# An antibody Fv against an Acidobacteriota P-II protein

The target is a P-II family nitrogen regulator from an Acidobacteriota bacterium.

Target sequence: MEAFMKLVKCIVRTHKADETTDALRQIDVSGVVVSQVKGRGRQTNPSVSYRCIEYRPRYRAQMMIDVVVPDHLVDEVVRVVMTTAGTGESGDGRVFVIPVEEAYSIRSCAWRPD

Starting heavy (HC) and light (LC) variable domains, each numbered sequentially: VH: EVQLVESGGGLVQPGKSLKLSCEASGFLLKWYITHWVRQAPGRGLESVAYIRSSGDKTKYADAVKGRFTVSRDNAKNLLFLQMNILKSEDTAMYYCARLSIIEGYWGQGTMVTVSS VL: DIQMTQSPSSLPASLGDRVTINCQASQDIRRFLNWYQQKPGKAPKLLIYYASRLDDGVPSRFSGSGSGRDSSFTISSLESEDIGSYYCQQLRSSPYTFGPGTKLEIK

Computed backbone of the complex, before any changes:
Amino acid sequence: MEAFMKLVKCIVRTHKADETTDALRQIDVSGVVVSQVKGRGRQTNPSVSYRCIEYRPRYRAQMMIDVVVPDHLVDEVVRVVMTTAGTGESGDGRVFVIPVEEAYSIRSCAWRPD
Amino acid sequence: EVQLVESGGGLVQPGKSLKLSCEASGFLLKWYITHWVRQAPGRGLESVAYIRSSGDKTKYADAVKGRFTVSRDNAKNLLFLQMNILKSEDTAMYYCARLSIIEGYWGQGTMVTVSS
Amino acid sequence: DIQMTQSPSSLPASLGDRVTINCQASQDIRRFLNWYQQKPGKAPKLLIYYASRLDDGVPSRFSGSGSGRDSSFTISSLESEDIGSYYCQQLRSSPYTFGPGTKLEIK
Repeated sequence: MEAFMKLVKCIVRTHKADETTDALRQIDVSGVVVSQVKGRGRQTNPSVSYRCIEYRPRYRAQMMIDVVVPDHLVDEVVRVVMTTAGTGESGDGRVFVIPVEEAYSIRSCAWRPD
Repeated sequence: EVQLVESGGGLVQPGKSLKLSCEASGFLLKWYITHWVRQAPGRGLESVAYIRSSGDKTKYADAVKGRFTVSRDNAKNLLFLQMNILKSEDTAMYYCARLSIIEGYWGQGTMVTVSS
Repeated sequence: DIQMTQSPSSLPASLGDRVTINCQASQDIRRFLNWYQQKPGKAPKLLIYYASRLDDGVPSRFSGSGSGRDSSFTISSLESEDIGSYYCQQLRSSPYTFGPGTKLEIK
């Protein structure tokens, strides 16, 4: 039986990203891509104060962590991310598990159809 | 279900060699970091060796460096510890383990006694 | 390498007592710390992971807390089946070292 790969896309609080990527490395998941992103969820962003003026930012800074793993590691990766990045409060983010149809190494210049 | 079963322990004379085996079931060794941890009688747990999921990165405790080699056979899902130039200080229960920040799986151990 | 210490090394206690074991790391380990119980003659068993999360099937009388360099493990009301040795382990940086252990005994 062939192993299928999944992309685990994690959107987490900015200050949780370093710990989360450290934790993924500790379970030998080291091929991660991290991006700075801005998100707007269904909940209203918190107001902030600057020189006694309150306003609500349109988007909140977040970090996106992407990792590709075989199916049988998906649960462990998701559990690690939920454990390290979760605070229990709204705005913790979201984890998506996305099927990977094909993957190619740019170095090899070869394609491998399924 | 995850299981780890060690074997190959026994009584051996100082200076001789012994090879321990660990059979993993319920998961594939090639995707997980696995450990050998030992416990001398009446003493605490001591990390002995560690092998990354890729199999090409290993770490050893100072007390065994140069004498012990961790390896594995991914096709048979077996983890090994080759112990050379055994000393009385190596007498211990040897555990095979899969450990992470979210889980800890241990075998029941295999006893190694190094004595004249 | 990260050095781990535990206190106390031996802990006599009576049934029903609240028991606390402390673990200290030589460097910041965030919350990358597990607690294991080892009953006499048995393999270690995971109780607490990520400093404070209970493993499945572990009774709620067990708890853990802490981050950074200092962590603690608590049994709220000691039961006879809790006798054994307790070890912390840091998982921040390899080698993933253990504390020296705490032997919990009935007084």

All structures and binding outcomes here are computed predictions, and none comes from an experiment.

## Loops around the target's D18–D28 stretch

The first mutant combines HC I101P with LC R30W/R53H/Y96R. In the starting design, HC I101 touches target A23, and LC R30 lies against target E19 and forms a salt bridge with D22. LC R53 contacts target T83, and LC Y96 rests on target Q26 and hydrogen-bonds to it. What these changes do, basically, is boost predicted binding, and the mutant becomes the current lead.

HC P101 now meets target Q26, LC W30 covers target D18, E19 and D22, and LC H53 stays on target T83. LC R96 hydrogen-bonds to target Q26, including its backbone. The broad tryptophan ring and the backbone bond may outweigh the lost salt bridge, but no single change can be credited.

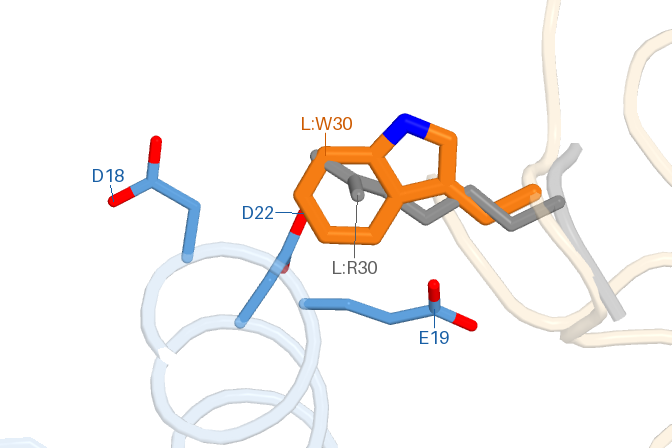
LC R30W beside target D18, E19 and D22, with the old side chain gray, the new one orange and target residues blue. In every panel, a dashed line is a polar contact in that particular model; the text follows the consensus of the predictions, so the two can differ.

HC L28I alters a CDR-H1 residue with no steady target contact. Given this change, the binder is expected to bind no differently, so the lead stands. HC I28 reaches target H72, and HC S54 gains hydrogen bonds to target D28 while HC S53 loses some contact there. These small shifts apparently add little.

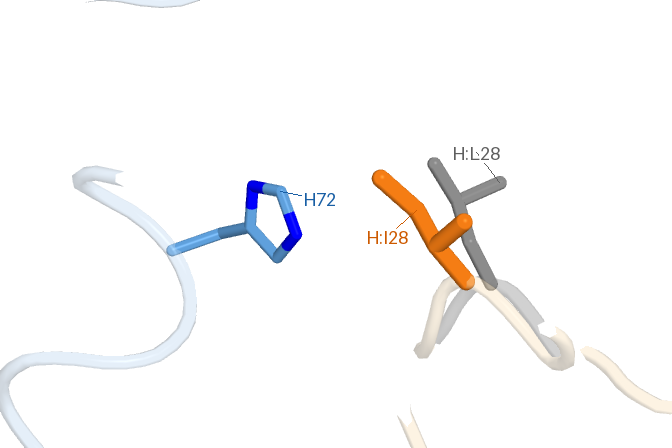
HC L28I near target H72.

HC G55E adds a side chain in CDR-H2, where the glycine makes no lasting contact. The mutant's affinity is estimated to be higher than the current lead's, and the change is carried forward. HC E55 lies along target R25 and forms a salt bridge with it. HC R52 gains a hydrogen bond to the backbone of that arginine, HC I33 reaches target Q26, and HC S54 takes over a bond to target D28 from HC S53. Pairing an acid with the target's positive charge probably explains the gain.

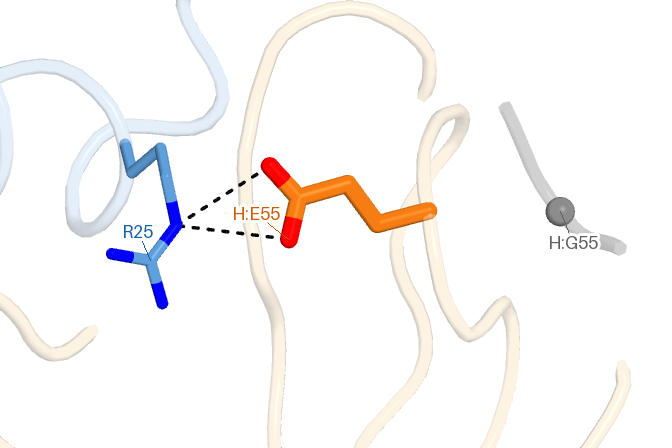
HC G55E and target R25, with the old binder laid onto the new pose.

## Light-chain aromatics and their surroundings

LC Y50S removes a CDR-L2 ring that sits against target T83 and T84 and hydrogen-bonds to E19. In the prediction, this basically leaves binding as it was, and the lead keeps its tyrosine. LC S50 only grazes target T83, while HC Y32 picks up target E76 and HC I102 picks up target I27. Those contacts may compensate, or the ring may contribute less than its position suggests.

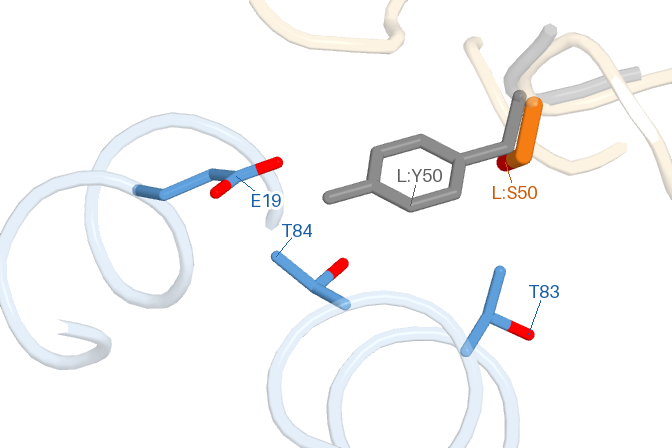
LC Y50S with target E19, T83 and T84.

LC F32R replaces a CDR-L1 ring that lies across target E19, D22, A23 and Q26. With this change, the binder is predicted to bind far worse, and the lead is unchanged. The mutant cannot be placed reliably on the target. Although nearby acids might seem to invite arginine, this site probably needs a flat, nonpolar face against the helix.

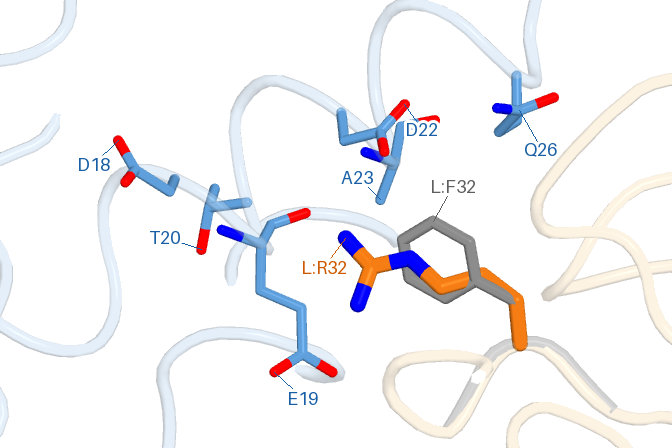
LC F32R laid onto the earlier design's pose, with target D18, E19, T20, D22, A23 and Q26.

The next mutant joins HC S54G with LC Y49D/H53Q/L91E. HC S54 hydrogen-bonds to target D28, and the framework residue LC Y49 to target R79. LC H53 touches target T83, and LC L91 brushes target Q26. Affinity is estimated to be far below the current lead's, so none of this is kept. No dependable binding arrangement emerges. Lost hydrogen bonds or new acids facing an already acidic surface could be responsible, but their effects cannot be separated.

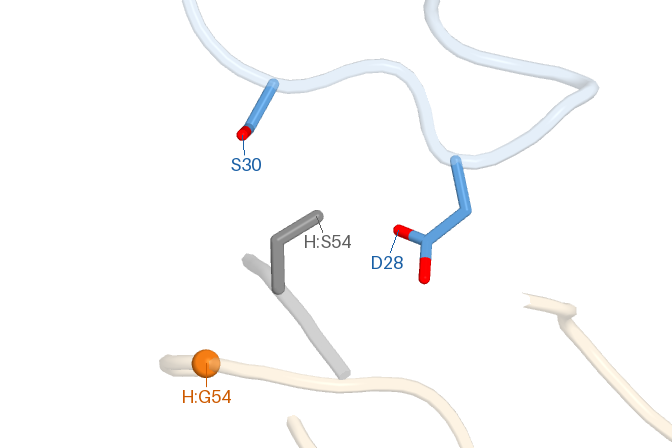
HC S54G laid onto the earlier design's pose, with target D28 and S30.

## The heavy-chain loops and the target helices

HC S54T/P101E/I102M comes together with LC L91F. HC S54 bonds to target D28, while HC P101 and, faintly, LC L91 touch target Q26. HC I102 rests against target E76, R79 and V80, with a backbone hydrogen bond to R79. What this set does is sharply reduce predicted binding, and it is dropped. The modelled complex is too uncertain to assign contacts. A charge in place of the CDR-H3 proline is one plausible cause among several.

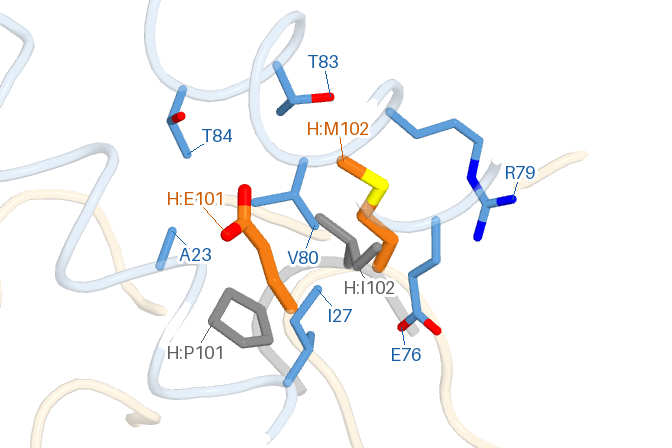
HC I102M and P101E with target A23, I27, E76, R79, V80, T83 and T84.

HC Y32N shrinks a CDR-H1 residue that leans on target L73. If the binder carries it, binding is expected to be much the same, and the lead stays. HC N32 just reaches target E76, while HC R52 and E55 gain hydrogen bonds to target S30. The ring seems dispensable.

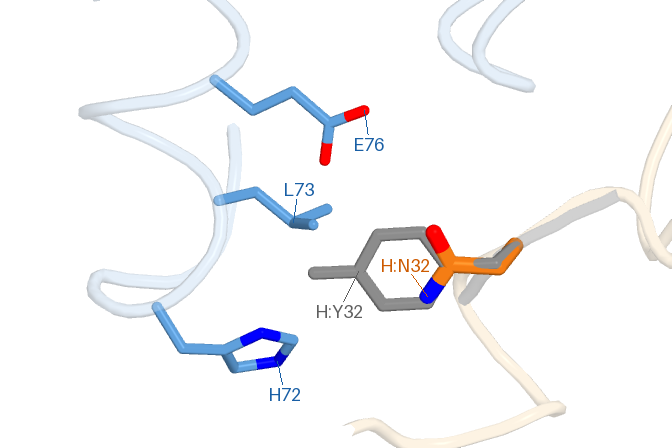
HC Y32N near target H72, L73 and E76.

Another mutant pairs HC I102D with LC F32R/Y49W/R96S. HC I102 contacts target E76, R79 and V80, and LC F32 covers target E19, D22, A23 and Q26. LC Y49 and R96 hydrogen-bond to target R79 and Q26, respectively. Estimated affinity falls far below the current lead's, and the set is discarded. The mutant has no trustworthy docked position. LC F32R is damaging alone and may be sufficient here, so little can be learned about the other changes.

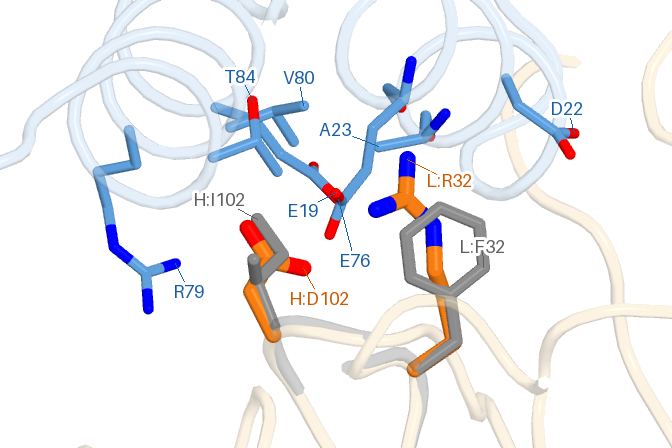
LC F32R and HC I102D laid onto the earlier design's pose, with target E19, D22, A23, E76, R79, V80 and T84.

HC R98N changes the base of CDR-H3, where the arginine makes only glancing contact with target E76. Its predicted effect is a large loss of binding, so the arginine stays. HC N98 has no steady target contact, but so small a difference does not explain the result. The arginine may support the loop's shape or offset nearby negative charge.

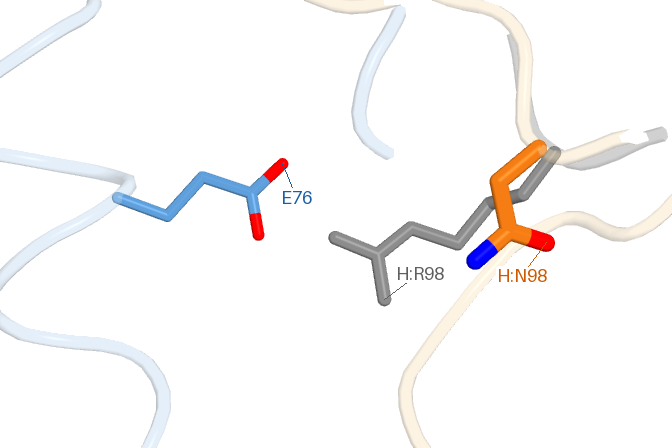
HC R98N and target E76.

HC I102F puts a ring where isoleucine meets target E76, R79 and V80 and bonds to R79 through its backbone. Given this change, the binder is predicted to bind better, and the mutant becomes the current lead. HC F102 contacts target A23, I27, V80, T83 and T84, while HC Y32 slips off target L73. The larger side chain appears to fill a mostly nonpolar groove between the target's helices, which could more than repay the lost hydrogen bond.

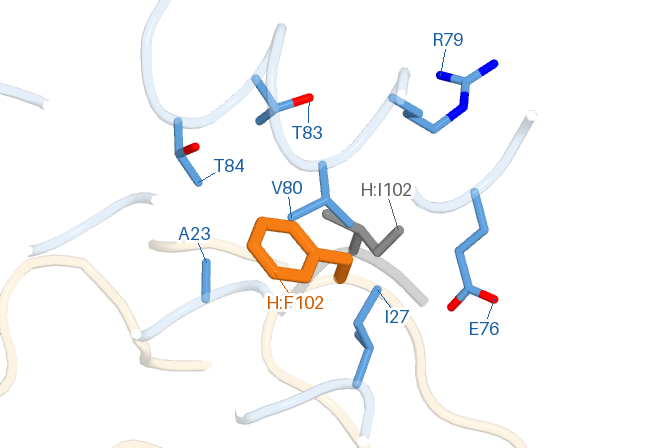
HC I102F among target A23, I27, E76, R79, V80, T83 and T84.

## Residues near target Q26

LC L91K introduces a charge in CDR-L3, where leucine only skims target Q26. Affinity is estimated to be far lower than the current lead's, and leucine is retained. LC K91 is just as marginal a contact, but the heavy chain shifts. HC F102 loses target A23, and HC S54 and E55 lose target S30. Meanwhile, HC Y32, S100 and P101 gain target L73, E76 and I27, respectively. The leucine may help seat the loops, a role also consistent with the poor predictions for the combinations containing LC L91E or L91F.

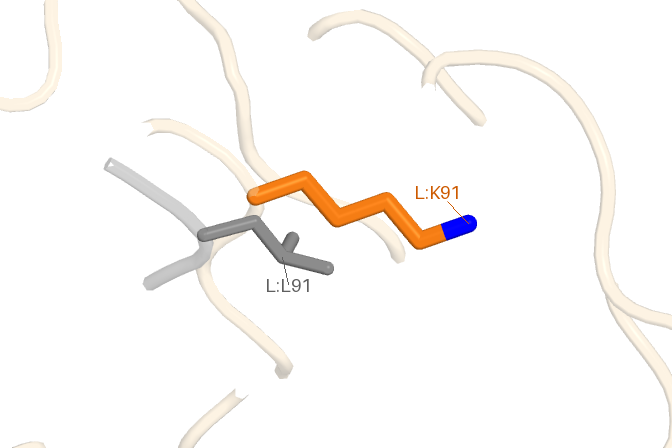
LC L91K, with no target residue close enough to be drawn.

HC P101L replaces the proline that touches target Q26. What it does, according to the prediction, is greatly reduce binding, so the lead stands. HC L101 contacts both target A23 and Q26, but HC F102 loses target A23 and picks up R79, and CDR-H2 lets go of target S30. New contacts from HC Y32 to target L73 and LC W30 to target D22 do not make up the difference. Proline probably shapes the loop while leaving room for the neighboring phenylalanine.

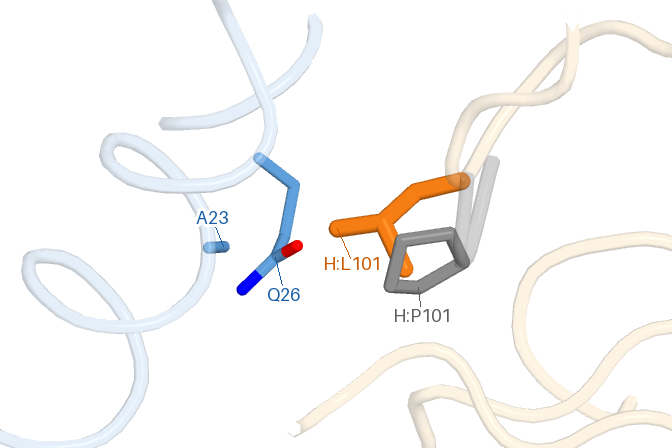
HC P101L with target A23 and Q26.

LC R92K alters a residue that forms a salt bridge with target D22 and a backbone hydrogen bond to Q26. With lysine here, the binder is expected to bind no differently, and the lead keeps arginine. Both interactions survive, suggesting that either positive side chain serves.

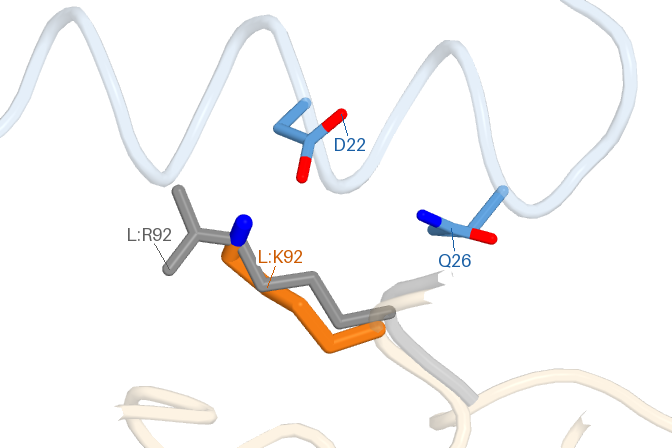
LC R92K with target D22 and Q26.

## CDR-H2 and CDR-H1

HC S54T adds a methyl group to a serine that hydrogen-bonds to target D28 and S30. Estimated affinity is close to the current lead's, so the change is not adopted. HC T54 still bonds to target D28 and touches S30, although the hydrogen bond to S30 and HC E55's contact there are lost. Either small hydroxyl residue seems adequate, making this change an unlikely cause of the earlier combination's poor prediction.

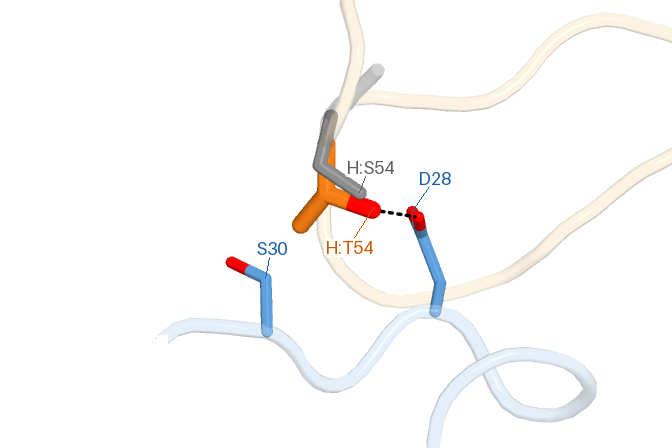
HC S54T with target D28 and S30.

HC Y32F removes the hydroxyl from a tyrosine that now only brushes target L73 and E76. This basically leaves predicted binding as it was, and the lead is unchanged. HC F32 settles against target L73. Together with the asparagine result, this points to a tolerant position.

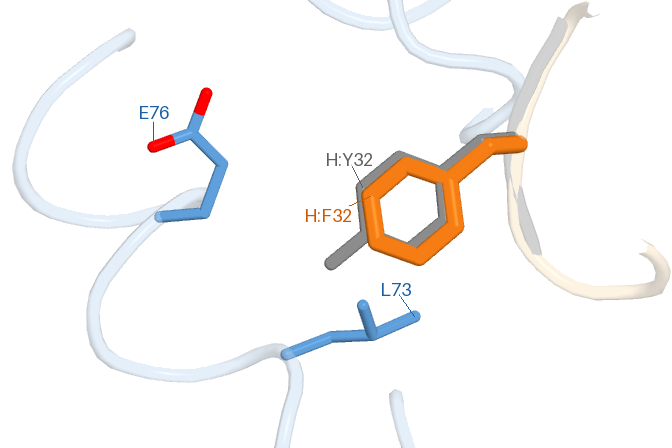
HC Y32F with target L73 and E76.

## What the target wants

The best design overall carries HC G55E/I101P/I102F and LC R30W/R53H/Y96R. It is predicted to bind far better than the starting design, with a confidently modelled interface.

Final sequences: VH: EVQLVESGGGLVQPGKSLKLSCEASGFLLKWYITHWVRQAPGRGLESVAYIRSSEDKTKYADAVKGRFTVSRDNAKNLLFLQMNILKSEDTAMYYCARLSPFEGYWGQGTMVTVSS VL: DIQMTQSPSSLPASLGDRVTINCQASQDIWRFLNWYQQKPGKAPKLLIYYASHLDDGVPSRFSGSGSGRDSSFTISSLESEDIGSYYCQQLRSSPRTFGPGTKLEIK

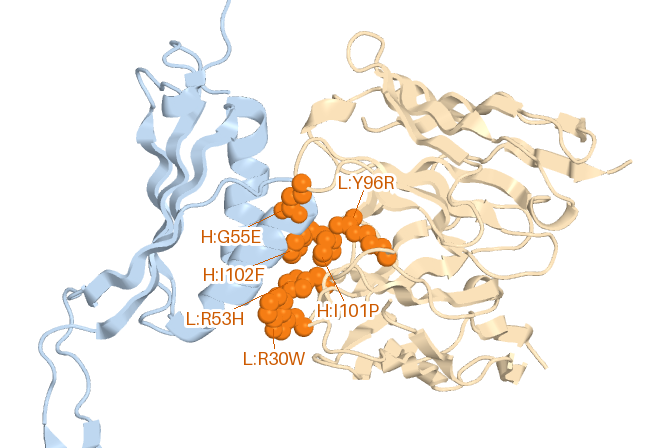
The whole final complex, with the target pale blue, the binder pale orange and side chains that differ from the start as orange spheres.

The predictions favor aromatic rings against the target's helices: HC F102 in the groove lined by target A23, I27, V80, T83 and T84, and LC F32 across target E19, D22, A23 and Q26. They also favor an acid at HC 55 facing target R25. A positive residue at LC 92 pairs with target D22, and serine or threonine at HC 54 bonds to target D28.

LC W30 and R96 belong to a favorable combination, though their separate contributions are unknown. HC W31 covers target P70, H72 and L73, but is never varied. HC 28, HC 32 and LC 50 tolerate the substitutions tried.

The predictions argue against arginine at LC 32, lysine at LC 91, asparagine at HC 98 and leucine at HC 101. LC L91, HC R98 and HC P101 touch little of the target, yet appear worth preserving, probably because they position the residues that touch more.